# Tuning a minibinder against the CRM domain of CRS2-associated factor 2

The target is the CRM domain of mitochondrial CRS2-associated factor 2 from Arabidopsis thaliana: ETLTEDEVTELIERYRHSDCTRQINLGKGGVTHNMIDDIHNHWKKAEAVRIKCLGVPTLDMDNICFHLEEKSGGKIVYRNINILVLYRGRNYDPKSRPI

The starting design is a 94-residue minibinder: SKELRRAKRAARKAIRAGFAEMLALMEKKGKITKKDLKKIKAQIKKDYGADGGEFIKDFLDTVDDLDFDEDLDPEDEKKYLTNIFNALLKKVNQ

Predicted complex (target, then binder):
Amino acid sequence: ETLTEDEVTELIERYRHSDCTRQINLGKGGVTHNMIDDIHNHWKKAEAVRIKCLGVPTLDMDNICFHLEEKSGGKIVYRNINILVLYRGRNYDPKSRPI
Amino acid sequence: SKELRRAKRAARKAIRAGFAEMLALMEKKGKITKKDLKKIKAQIKKDYGADGGEFIKDFLDTVDDLDFDEDLDPEDEKKYLTNIFNALLKKVNQ
């Protein structure tokens, strides 16, 4: 049900780096409906997505993290300043996405 | 350990040098370009890469992730930059 320490480590290493191609930028609009749609589109094909937070939203990363988990239904497994890795969950079903 | 303290010292110097250069560019040009960041990254790697270990790698990765929102005024960009570098220094000091 939960990820093991090894699984978390492998997941983080795969997605945390700046050359990760599965990345979504979070800008001044914060956690928008379009961003949630983009997250779920990535999650159709991969178990996680890298989120790069830009600008003024980075002043309140706790707020950003809360809304990302709340609105997407995913779990942040890595946080380094403005960089997040958002995991979809083991039982993810595209037809059941939370709204 | 002695090796850890040396690496932290090098990382703090690198972060402060990089931040100072970025602020100077913002004051001089009003913005920081991707070309500017690439140049700063290369200079940091040259000056501190051998001594700084994983802390320098983390710093260089953070610089790769810096991006500036054209819609923000210079003061908001400075807040963003300052927030990032303060968080980096906090991590090194732990």

The site has two kinds of surface. Binder helix 4 lies across a largely nonpolar patch that includes target Leu54, Gly55, Leu59 and Ile81. Nearby, binder Asp65 in helix 3 and Asp71 in the following loop form salt bridges with the target's basic Arg50 and Lys28, respectively.

All structures and outcomes here are computed, and none has been tested experimentally. Each mutant makes one replacement in the template, the best binder design so far.

## 1. Ala87Met

What does a longer nonpolar side chain do at this helix 4 position?

Prediction: The modelled interface improves greatly, and Ala87Met becomes the template. Alanine touches only target Ile81, whereas methionine also reaches Met61, probably filling space that a methyl group leaves empty. Binder Asp65 also gains a salt bridge with target Lys52.

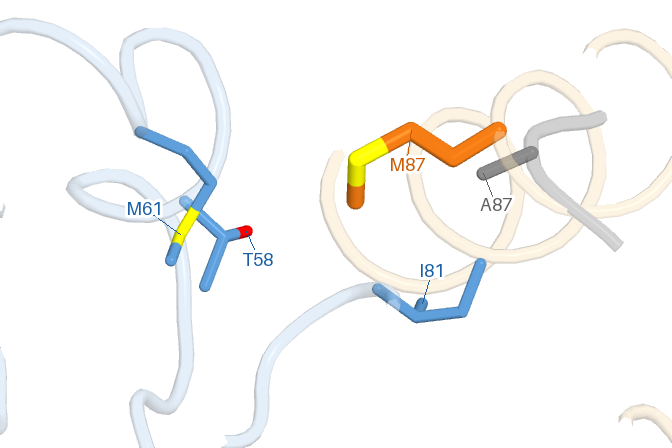
Ala87Met, with the old side chain gray, the new one orange, and target Thr58, Met61 and Ile81 blue. Throughout, dashed lines are the polar contacts of just the one model drawn; a bond that most other predictions lack is treated as absent in the text.

## 2. Tyr80Leu

Can leucine stand in for an aromatic ring in helix 4?

Prediction: This mutant underperforms badly in silico. Tyrosine rests on target Leu54, Gly55 and Thr58, while leucine meets Gly55 and Leu59. New salt bridges to target Arg16 do not compensate, suggesting that the broad ring covers this loop better than a branched chain.

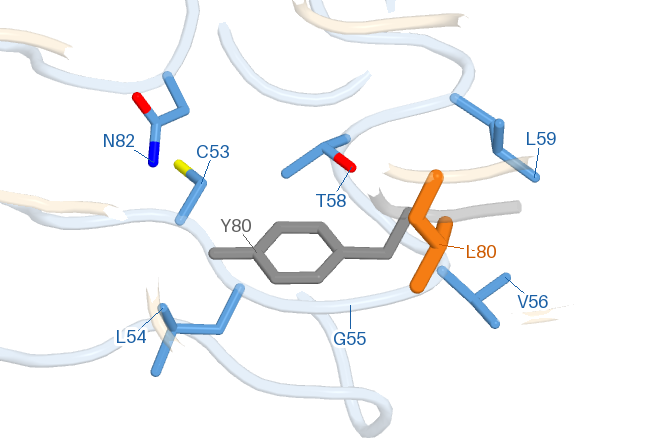
Tyr80Leu beside target residues including Leu54, Gly55, Thr58 and Leu59.

## 3. Leu88Asn

What if a helix 4 leucine becomes a polar residue of similar size?

Prediction: The modelled interface deteriorates sharply. Both side chains touch target Ile81, so the difference may be chemical: an amide gains no hydrogen bond from a hydrocarbon neighbour. Asparagine is also a poorer helix former.

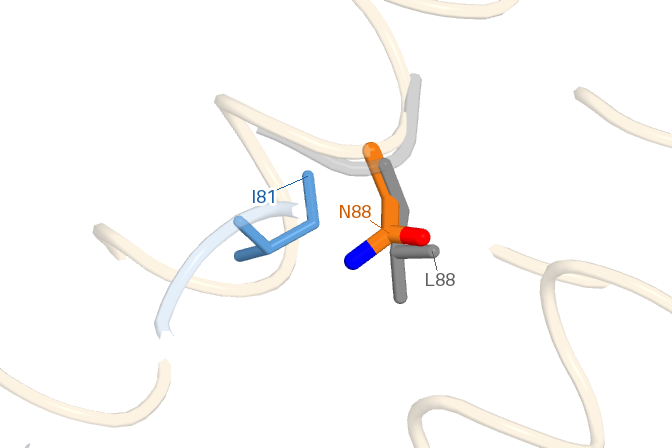
Leu88Asn beside target Ile81.

## 4. Asp58Phe

How does helix 3 respond when an acid gives way to a ring?

Prediction: Performance in silico is about level, and the template stays. Aspartate grazes target Asn80, while phenylalanine lies against Ile81. Binder Met87 meanwhile loses target Met61, so gains and losses may cancel.

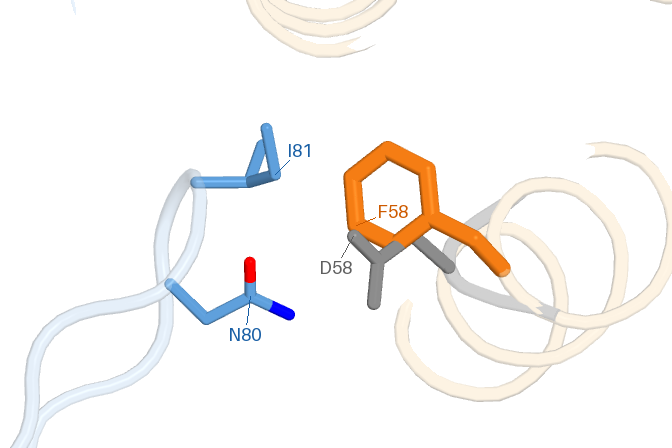
Asp58Phe with target Asn80 and Ile81.

## 5. Asp58Glu

And if the same position keeps its charge but grows by one carbon?

Prediction: The modelled interface holds about steady, so Asp58 remains. Glutamate only brushes target Asn80 and Ile81, adding little to aspartate's faint contact. Binder Asp65 loses its salt bridge and hydrogen bond to target Lys52 at no evident cost.

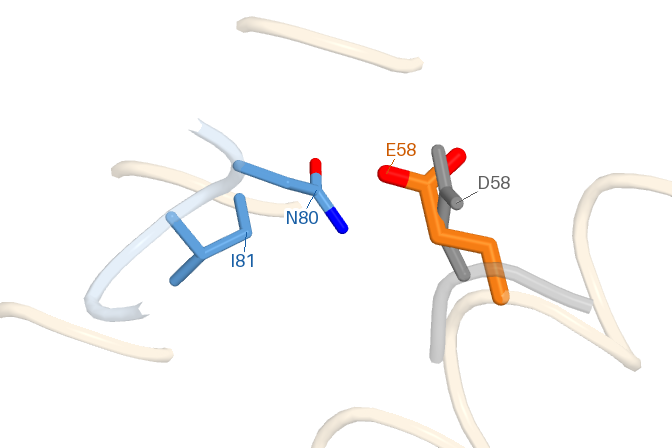
Asp58Glu with target Asn80 and Ile81.

## 6. Asn83Leu

What follows when a helix 4 amide becomes a hydrocarbon?

Prediction: The mutant underperforms by a wide margin in silico. Asparagine hydrogen-bonds to target Thr58, including its backbone, and leans on Leu59. A leucine side chain cannot make those bonds, a plausible cause, although the mutant cannot be placed reliably enough to inspect its contacts.

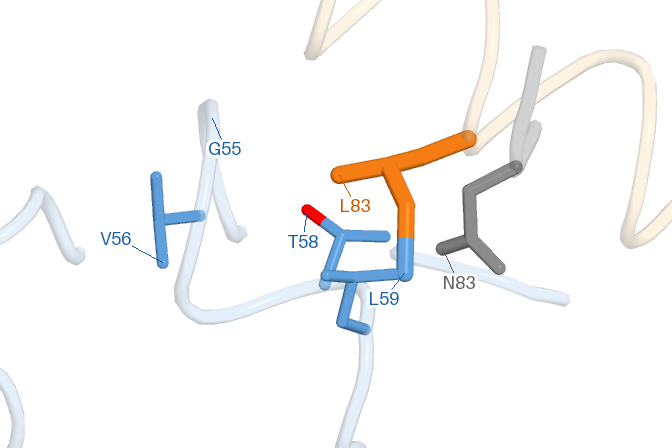
Asn83Leu near target Gly55, Val56, Thr58 and Leu59.

## 7. Asp67Gln

How does a neutral amide compare with an acid in the loop after helix 3?

Prediction: The modelled interface deteriorates severely. Aspartate forms a salt bridge with target Lys52 and touches Leu54. With glutamine, the binder's placement becomes uncertain. The lost charge may matter, as may the way a short aspartate shapes the loop.

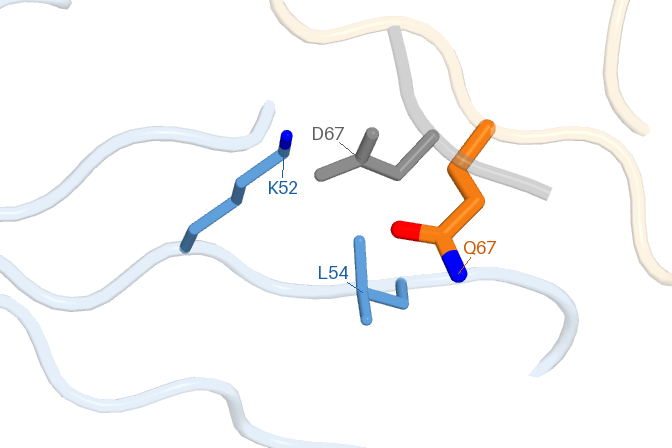
Asp67Gln near target Lys52 and Leu54.

## 8. Ile84His

What does a polar ring do in place of this helix 4 isoleucine?

Prediction: It roughly matches the template in silico and is not kept. Isoleucine touches target Ile81 and Asn82, and histidine retains only Ile81. Covering that nonpolar side chain may be enough here.

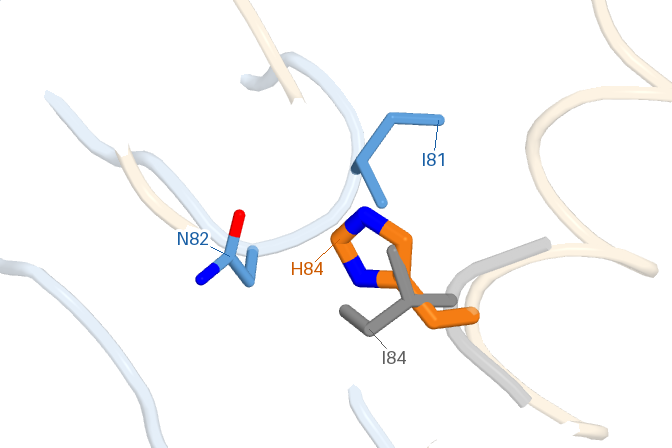
Ile84His beside target Ile81 and Asn82.

## 9. Glu70Ile

What happens when a loop glutamate turns nonpolar?

Prediction: The modelled interface fares much the same, and Glu70 stays. Glutamate has no lasting target partner, whereas isoleucine reaches target Leu54. Binder Asp67 loses its salt bridge with target Lys52, however, perhaps offsetting the added packing.

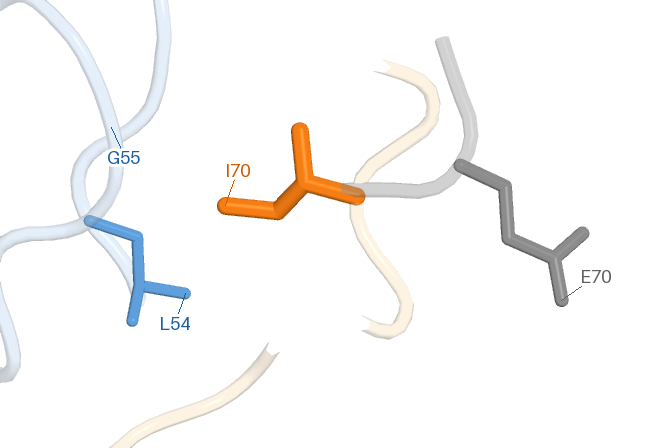
Glu70Ile with target Leu54 and Gly55.

## 10. Glu77Gln

Does it matter if a helix 4 glutamate loses its charge but keeps its shape?

Prediction: The mutant underperforms in silico. Neither residue contacts the target consistently. Binder Met87 loses target Met61, but that also happens harmlessly with Asp58Phe, so the contacts leave this result unexplained.

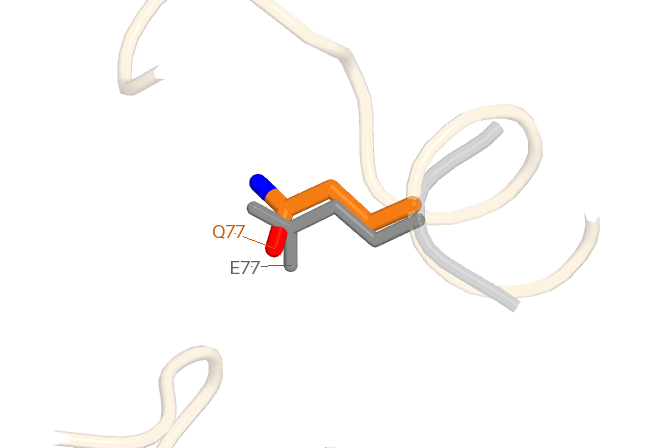
Glu77Gln, with no target residue near enough to draw.

## 11. Asp76His

What comes of exchanging the neighbouring helix 4 acid for histidine?

Prediction: The modelled interface deteriorates. Both residues sit against target Val56, so the contacts offer no explanation. One possibility is that an acid stabilises the start of this helix, which would also fit Glu77Gln.

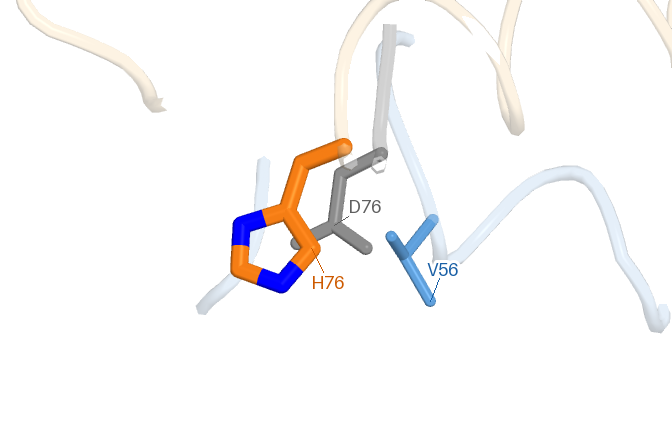
Asp76His beside target Val56.

## 12. Asp71Tyr

How does the binder's loop take a large aromatic residue?

Prediction: Little changes in silico, and the template stands. In the template, aspartate only skims target Lys28, and tyrosine finds no regular partner. There seems to be little to lose here, and the ring adds nothing.

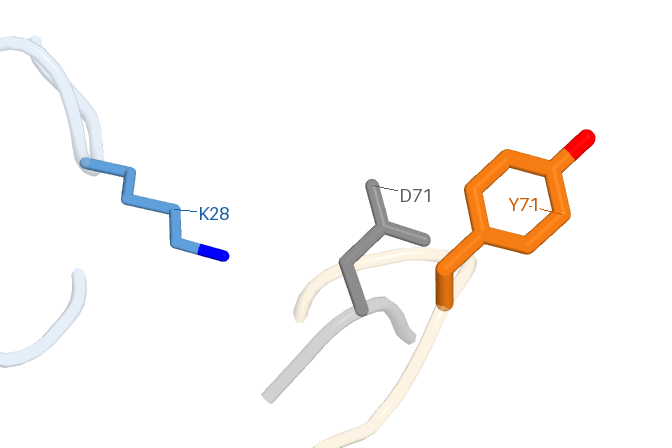
Asp71Tyr near target Lys28.

## 13. Met87Lys

Can lysine, also long and flexible, take methionine's place in helix 4?

Prediction: It underperforms heavily in silico. Lysine keeps the contact with target Ile81 but loses Met61 and brings a positive charge close to target Arg79. Repulsion and the cost of placing a charge in a nonpolar patch probably both contribute.

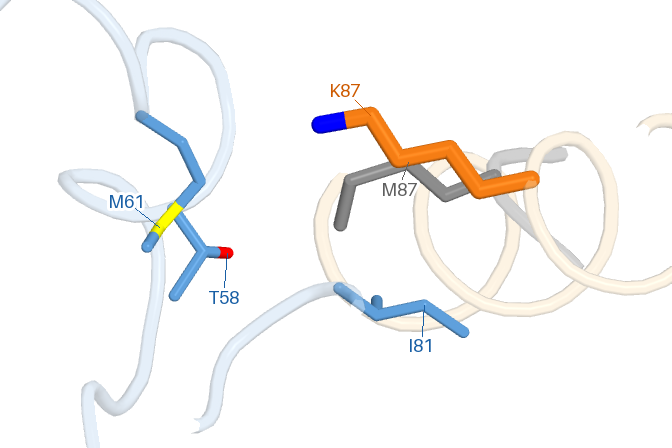
Met87Lys with target Thr58, Met61 and Ile81.

## 14. Met87Tyr

What about an aromatic ring at that position?

Prediction: The modelled interface deteriorates greatly. No trustworthy arrangement of the complex emerges, so tyrosine's contacts are unknown. A rigid ring may not fit where flexible methionine settles against target Met61 and Ile81.

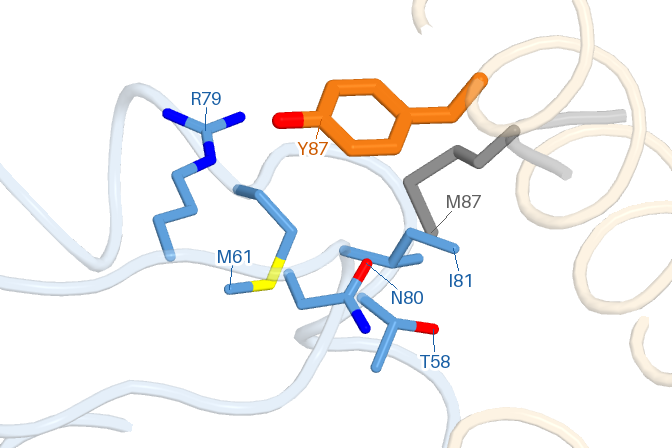
Met87Tyr near target Thr58, Met61, Arg79, Asn80 and Ile81.

## 15. Met87Ser

And how does a small polar residue fare there?

Prediction: Serine underperforms in silico, though less than lysine or tyrosine, and Met87 stays. It touches target Ile81 but not Met61, and binder Asp65 and Asp67 lose their salt bridges to target Lys52. Serine probably underfills the space while avoiding added charge or bulk.

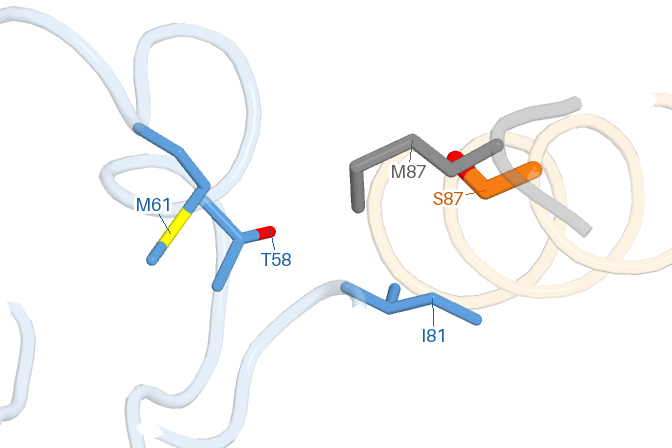
Met87Ser with target Thr58, Met61 and Ile81.

## 16. Asp61Glu

What does one extra carbon do for this helix 3 acid?

Prediction: The modelled interface improves slightly, and Asp61Glu joins the template. Aspartate has no stable target contact, but glutamate reaches target Arg16 to form a salt bridge. Binder Lys57 also no longer sits near that like-charged arginine. Binder Asp65 loses its bonds to target Lys52, which may limit the gain.

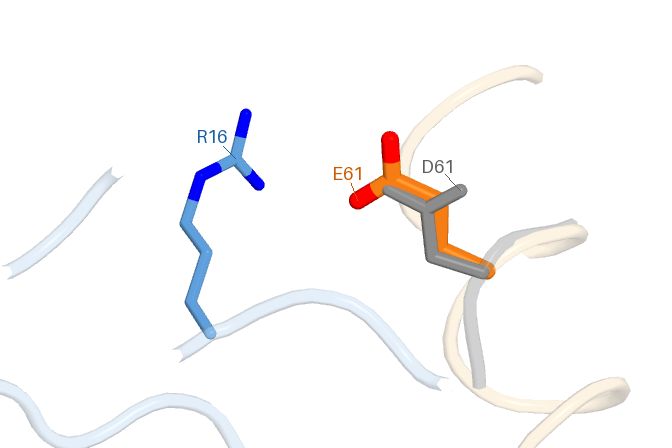
Asp61Glu beside target Arg16.

## 17. Ile56Ala

What results from trimming a helix 3 isoleucine to alanine?

Prediction: This mutant outperforms the template in silico and replaces it. Neither residue has a steady target contact, so the effect appears indirect, perhaps through a small resettling of the helix. Binder Glu61 gains a hydrogen bond to target His17, and binder Thr62 gains one to target Asn80. In exchange, helix 4 gives up some contacts with target Val56 and Thr58.

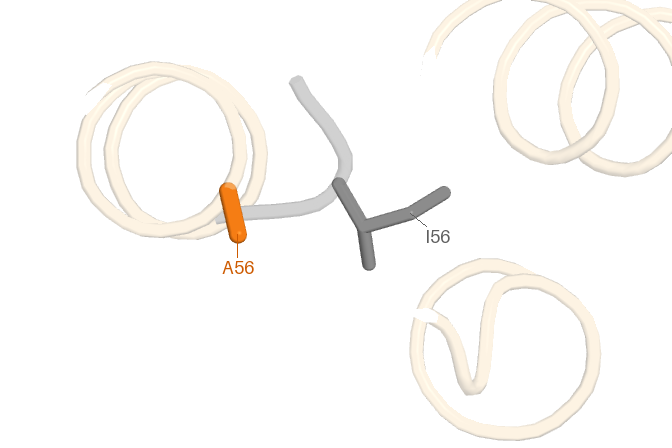
Ile56Ala, with the old binder laid onto the new pose and no target residue near enough to draw.

## 18. Ala17Lys

What does an added positive charge do in helix 1?

Prediction: The mutant is about even with the template in silico and is not adopted. Neither alanine nor lysine engages the target, which probably explains the indifference. Elsewhere, binder Asn83 gains contact with target Leu59, while binder Lys91 loses its packing against target Asn80.

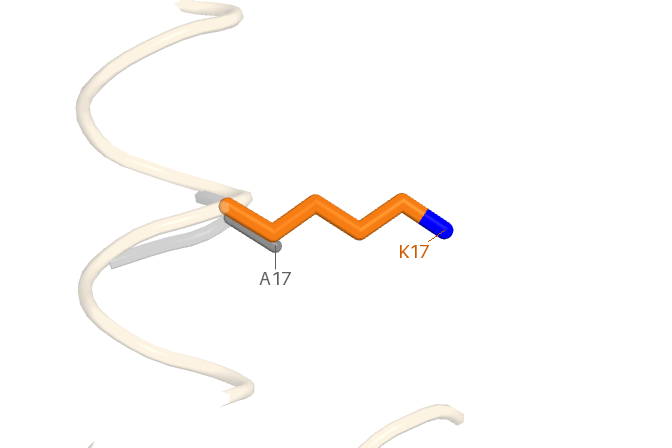
Ala17Lys, with no target residue close enough to show.

## What this target wants from a binder

The best design, Ile56Ala/Asp61Glu/Ala87Met, far outperforms the start in silico and has a confidently predicted interface: SKELRRAKRAARKAIRAGFAEMLALMEKKGKITKKDLKKIKAQIKKDYGADGGEFAKDFLETVDDLDFDEDLDPEDEKKYLTNIFNMLLKKVNQ

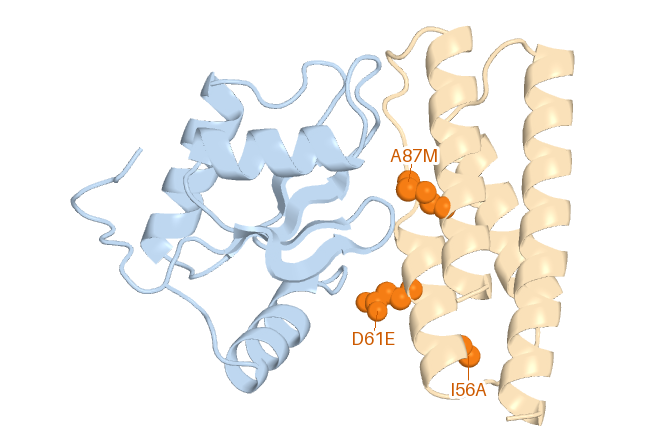
The final complex, with the target pale blue, the binder pale orange and the side chains that differ from the start as orange spheres.

The predictions favor nonpolar coverage of target Ile81 by helix 4. Flexible methionine does best at binder position 87, ahead of small, charged or aromatic alternatives, although its contact with target Met61 does not persist in the final model. Leucine is strongly preferred to asparagine at 88, while 84 accepts isoleucine or histidine. Binder Tyr80 covers target Leu54 and Gly55 and hydrogen-bonds to the Cys53 backbone.

Opposite the target's basic residues, the predictions favor acids with enough reach. Binder Asp58 and Glu61 pair with target Arg16, and binder Asp65 with target Arg50 and Lys52. Binder Thr62 and Lys91 add hydrogen bonds to target Asn80, and a small residue at binder position 56 appears to help indirectly.

The predictions argue against replacing binder Tyr80 or Asn83 with leucine, or neutralising Asp67, Asp76 or Glu77, even though not all of these touch the target in the final model. Binder positions 17, 58, 70 and 71 tolerate the replacements tried, without computed benefit.